# Mutating a minibinder against a Borrelia cytosolic protein

The binder covers a surface of the target, a cytosolic protein from Borrelia (possibly one domain of it), where helices meet strands and loops. Aliphatic and aromatic side chains lie there beside lysines.

Target sequence: MMVGIGLAVTDSIKRYSKPMLLFKRDLIKNRTNASYEKKIDRKNSTKFEGVFLLKSEENIELFNSNVYIREIRAKVYTLSTLDFNREDQVLIGDNWMEIISLVKYFDVYFYGKVGYTILMLRKL

The starting 77-residue minibinder, which is the first lead: SQLEVDREFEKVIKKFIKSKGKISEEELYNLALGVMSPENYGFDFILFLSVYLDYKDLLTDSQRKVVQKVASRLYNR

Predicted complex (target, then binder):
């Protein structure tokens, strides 16, 4: 009997998860010109858990869009259903990271329940 | 270490891409399996998937299908 890849990933994420903090990029009123700016509010965090995967600074052989791959310093695999967005920040131990992209997977074995999310991170 | 395993999976995937079809599914499976450790199999599987996703856009559709079959075999081992 074959078990789907999603279950293997989900079980592994549960086993190796560590606590992390999410800092959202929110609209903040600019007090000098009565407009709104998107900023990180480092006074407010939300706890979640994930697997922190470091990436080496290996020189990846190039194609034209290779800059994106070279910026990634880490990934987080998480079962958390938080509203992760590009430019949000994540604190993992002493490491401040910025979400530069994400991928969400929904496994058919969960029938619209939690799949997992991969956060691609750069170091700040 | 995690970084060593990550580097080894990168070597495997790069070798597969450069092979242009000369590395079979079975050869790729054995190369990837050789990187994994029995005591950290689940974590190493996550690392394999992570490396695949890093290089996915450099793979052809045929190569992606081969890697997906290898991933299925690694998981179901």

All structures and effects described here are predicted by computation, and none has been checked in an experiment.

## F43M and L49A

Q: In binder helix 3, F43 rests against target Y16, V51 and L53, and L49 against target V9. What do F43M and L49A do together?

A: Predicted binding is improved, and both mutations are carried forward. M43 keeps target Y16 and V51, while A49 only grazes target I5 and V9. Binder D54, A71 and S72 gain contacts with target F63, I5 and M2, respectively. Less bulk may let the helices settle closer, though neither mutation can be credited alone.

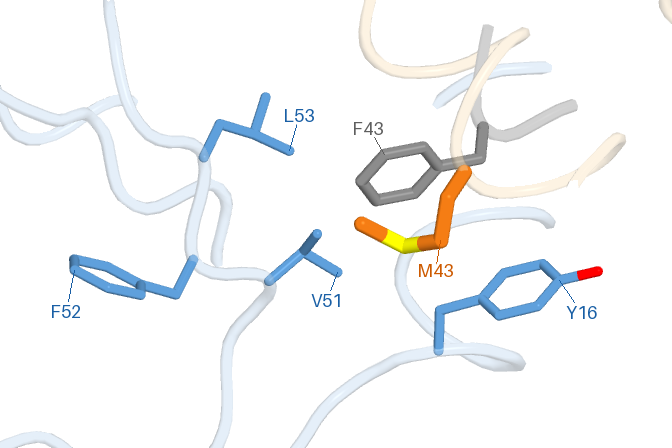
F43M, with the old side chain gray, the new one orange, and target Y16, V51, F52 and L53 blue. Only one of the repeated predictions is pictured each time, with dashes for its possible hydrogen bonds; the discussion ignores those that don't recur across predictions.

## K69H and N76F

Q: In helix 4, binder K69 contacts target M2, and N76 brushes target V3. How does a mutant with K69H and N76F fare?

A: The predicted loss is large, with no reliable binding arrangement. Rigid rings may fit poorly beside the target's N-terminus, but the cause is unresolved.

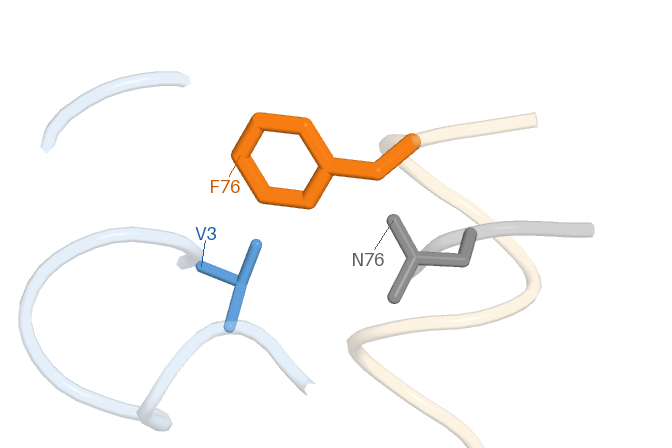
N76F near target V3, overlaid on the earlier design's pose.

## L3M and L53Q

Q: Binder L3, in helix 1, touches target L54 and K55; binder L53, in helix 3, touches target Y77. What follows from L3M with L53Q?

A: The modelled interaction gets much weaker, and the binder's placement becomes uncertain. Polar glutamine may be unwelcome against the aromatic ring, or methionine may fit less well than leucine.

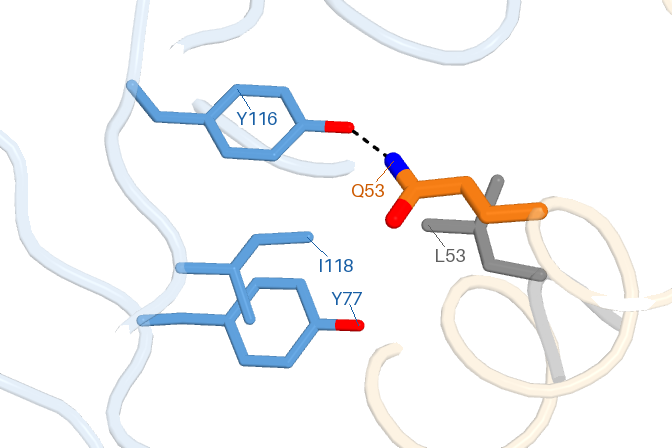
Binder L53Q with target Y77, Y116 and I118.

## G42N

Q: Binder G42, in helix 3, scarcely reaches target Y16. What happens when G42N adds a side chain?

A: Predicted binding is reduced. N42 lies against target Y16 and hydrogen-bonds to it, but binder I46 loses that tyrosine, Q2 loses target L53, and D6 loses its bond to the target S56 backbone. The added contact seems to displace existing ones.

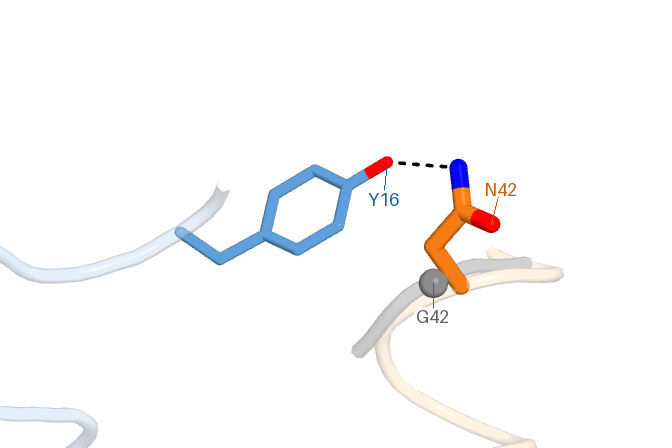
G42N beside target Y16.

## D6E and I46R

Q: Binder D6, in helix 1, forms a salt bridge with target K55 and bonds to the target S56 backbone. Binder I46, in helix 3, sits among target S12, Y16, V51 and L53. What is the effect of D6E with I46R?

A: The predicted effect is strongly negative, and no dependable complex emerges. Placing a long, charged arginine in a mostly nonpolar patch is a likely cause, although the longer glutamate could contribute.

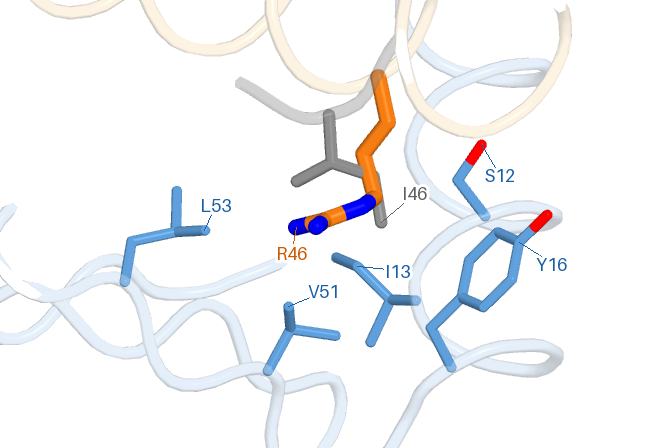
I46R among target S12, I13, Y16, V51 and L53.

## I46E and N76D

Q: With binder I46 in that same patch and N76 just reaching target V3, what do the acidic mutations I46E and N76D bring?

A: They bring a large predicted loss and leave the binding mode undefined. Stripping water from a carboxylate at position 46 is probably costly, but N76D may share responsibility.

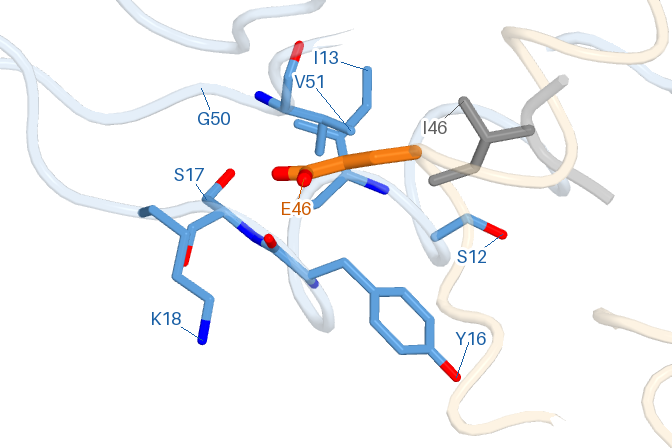
I46E overlaid on the earlier pose, near target S12, I13, Y16 and V51.

## L58Q and R73K

Q: Binder L58 (helix 3) and R73 (helix 4) make no persistent contact with the target. Do L58Q and R73K matter?

A: Predicted binding is essentially unchanged, so the current lead stays. Q58 remains unengaged, while K73 reaches target M2. Binder R7 gains a bond to the target K55 backbone, but D6 loses target S56 and D54 loses target F63. These shifts may cancel.

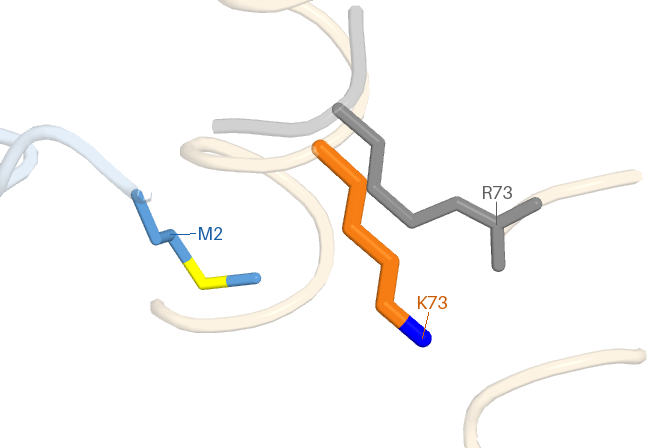
R73K beside target M2.

## I46Y and S72F

Q: Binder I46 occupies the patch around target V51. Binder S72, in helix 4, touches target M2 and hydrogen-bonds to the target V3 backbone. What results from I46Y with S72F?

A: Predicted binding is greatly reduced, and the mutant cannot be placed reliably. Tyrosine may overfill the patch, and phenylalanine lacks serine's hydroxyl; either could account for the result.

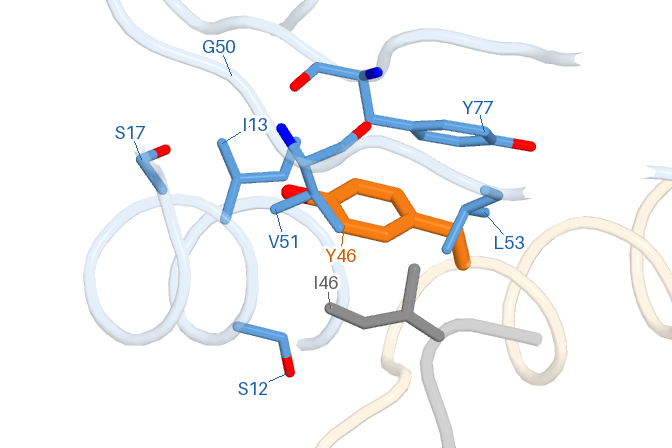
I46Y superimposed on the earlier pose, with target S12, I13, V51, L53 and Y77.

## M43P and D61P

Q: Binder M43 lies against target Y16 and V51, while D61, in helix 4, has no stable target partner. How do M43P and D61P affect the interaction?

A: The modelled interaction gets far weaker, without a well-defined complex. Proline lacks the backbone NH used in helical hydrogen bonds, so either mutation may distort its helix.

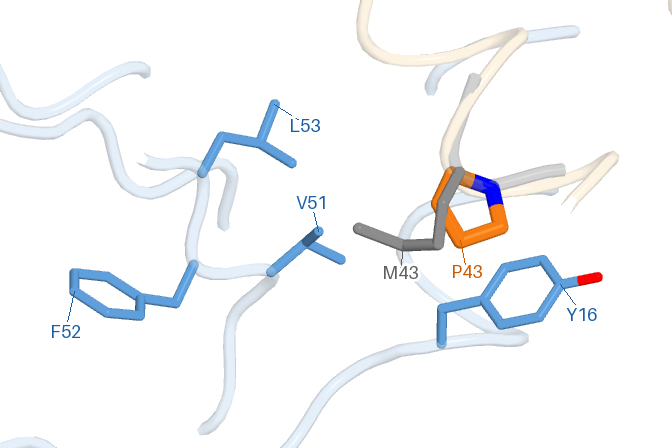
M43P with target Y16, V51, F52 and L53.

## Y75L

Q: Binder Y75, in helix 4, contacts target V3, A8 and D11, and hydrogen-bonds to that aspartate. What does Y75L do?

A: A large predicted loss follows. L75 retains only target A8, and binder S72 loses its bond to the target V3 backbone. Tyrosine apparently supplies reach and a polar tip that leucine cannot replace.

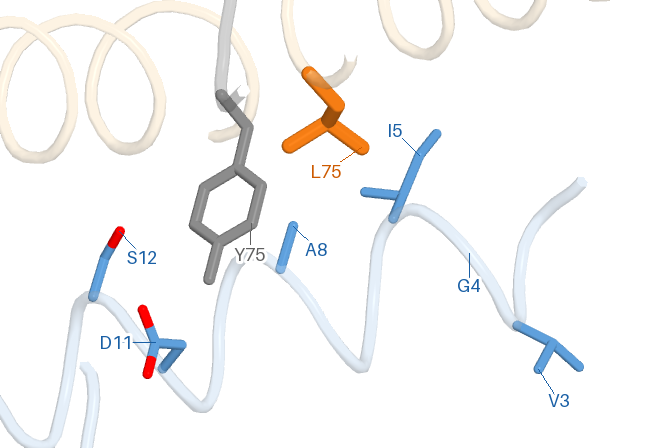
Y75L with target V3, I5, A8 and D11.

## S50T

Q: Binder S50, in helix 3, hydrogen-bonds to target K75 and Y77 and nestles against the latter. How does S50T compare?

A: Predicted binding is sharply reduced, and no trustworthy arrangement is found. Threonine keeps the hydroxyl, so its extra methyl probably crowds a tight site or suits the helix less well.

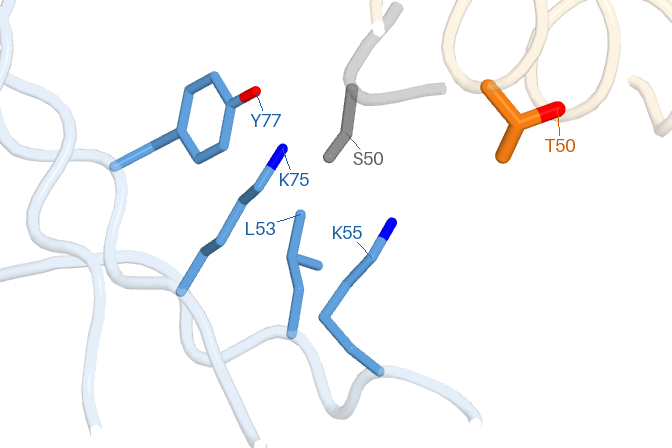
S50T overlaid on the earlier pose, among target L53, K55, K75 and Y77.

## D54T and S72K

Q: Binder D54, in helix 3, forms salt bridges with target K55 and K75, while S72 meets target M2 and the V3 backbone. What comes of D54T with S72K?

A: The predicted effect is strongly negative, leaving the binder's position uncertain. Removing an acid from beside the lysines is a plausible cause, though losing the serine's bond may also count.

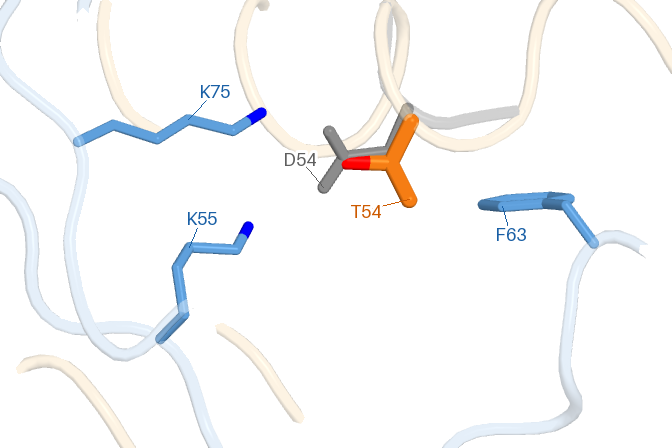
D54T superimposed on the earlier pose, with target K55, F63 and K75.

## Q2L and I46V

Q: Binder Q2, in helix 1, touches target L53 and bonds to the target L54 backbone; I46 contacts target S12, Y16, V51 and L53. What about Q2L with I46V?

A: Predicted binding is about the same, and the current lead is kept. The binder docks differently, however, with L2 on target Y16 and V46 on target V9, Y77 and Y116. A smaller aliphatic residue seems tolerable at 46, at least alongside Q2L in this arrangement.

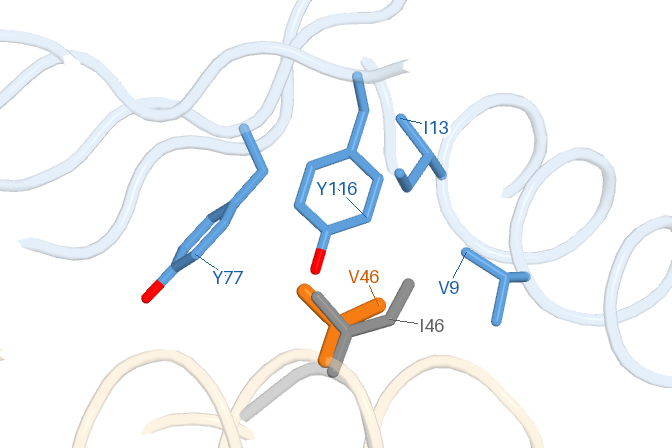
I46V with target V9, I13, Y77 and Y116, the old binder overlaid on the new pose.

## D54V

Q: Binder D54 pairs with target K55 and K75. What does D54V do on its own?

A: The modelled interaction gets much weaker, with no convincing placement. Valine cannot form salt bridges. Together with the D54T mutant, this suggests the charge matters, although both replacements are also beta-branched, which helices tend to disfavor.

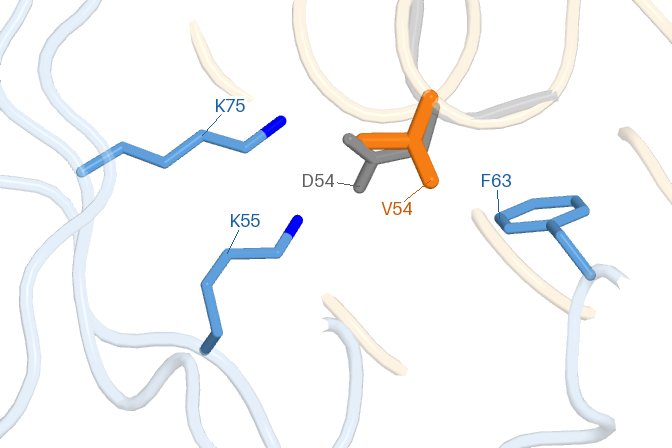
D54V overlaid on the earlier pose, near target K55, F63 and K75.

## R73Y

Q: Binder R73 has no lasting target contact. What is the effect of R73Y?

A: The predicted effect is roughly neutral, and the mutation is not kept. Y73 also finds no steady partner, and binder D6, R7 and D54 shift as in the L58Q and R73K mutant. Position 73 appears peripheral.

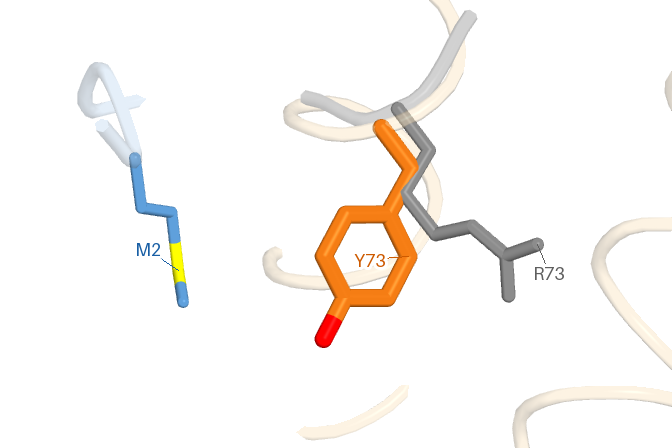
R73Y with target M2.

## L53A

Q: Binder L53 leans on target Y77. What happens when L53A shortens it?

A: The predicted gain is large, and this mutant becomes the current lead. A53 only skims target K75 and Y77. Binder E10 gains a salt bridge with target K55, while S50 gives up its hydrogen bond to target Y77. Small, helix-friendly alanine may let the binder seat better, whereas the glutamine tried earlier with L3M retains the bulk.

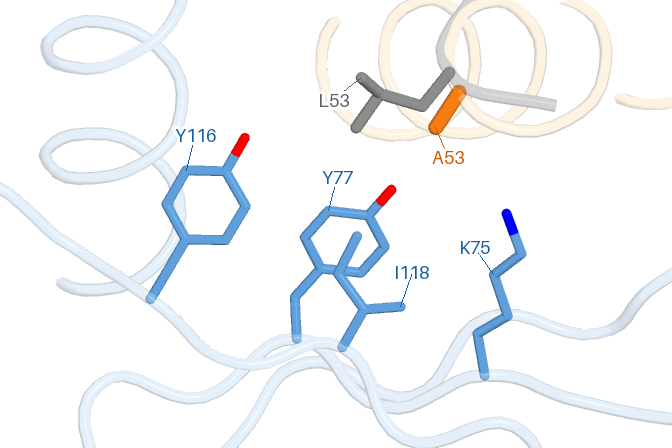
Binder L53A with target K75, Y77, Y116 and I118.

## F45P

Q: Binder F45, in helix 3, covers target A8 and V9. How does F45P fare?

A: Predicted binding is greatly reduced. P45 keeps only target A8. Binder I46 and A49 pick up target Y77 and I5, respectively, but D6 loses its bond to target S56, and E10 its polar links to target K55 and N59. Losing the ring and straining the helix may both shift the binder.

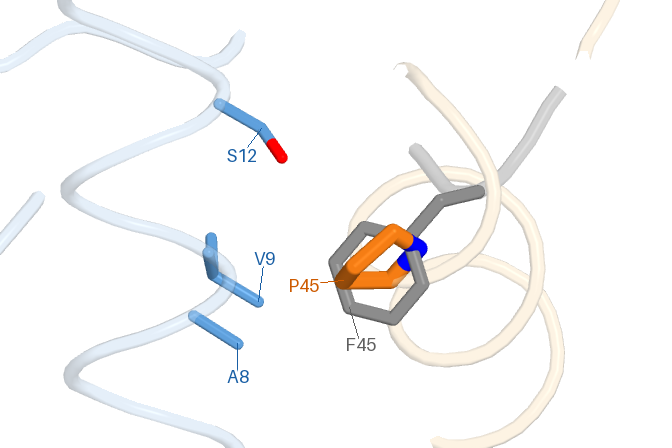
F45P beside target A8, V9 and S12.

## F43M, L49A and L53A together

The best design carries these three mutations, and its predicted binding is greatly improved over the start, with a confidently modelled interface.

Final sequence: SQLEVDREFEKVIKKFIKSKGKISEEELYNLALGVMSPENYGMDFILFASVYADYKDLLTDSQRKVVQKVASRLYNR

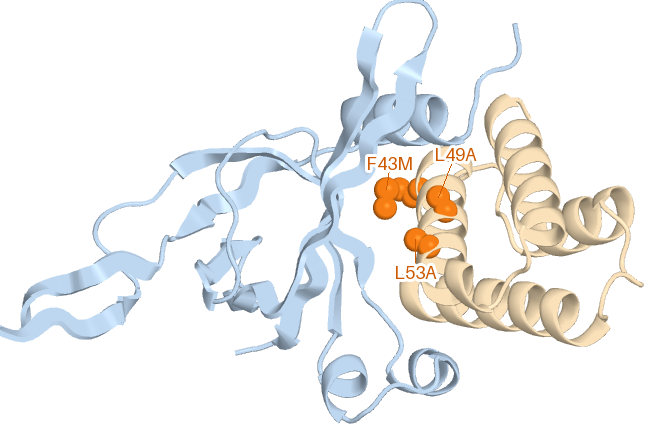
The final complex, with the target pale blue, the binder pale orange, and the F43M, L49A and L53A side chains as orange spheres.

The predictions favor a binder whose helix 3 lays nonpolar M43, F45, I46 and L47 across target A8, V9, Y16, V51 and L53. They also favor a small serine at 50 beside target K75 and Y77, and acids at 6, 10 and 54 around target K55, with D54 also reaching target K75. In helix 4, Y75 and S72 supply hydrogen bonds to target D11 and the V3 backbone.

Alanine is preferred at binder 53 and, alongside M43, at 49, while 73 appears tolerant. Changes to avoid are asparagine at 42, proline at 45, threonine at 50, valine at 54 and leucine at 75. Paired mutations also argue, less directly, against charge or a large ring at 46 and against other prolines within the helices.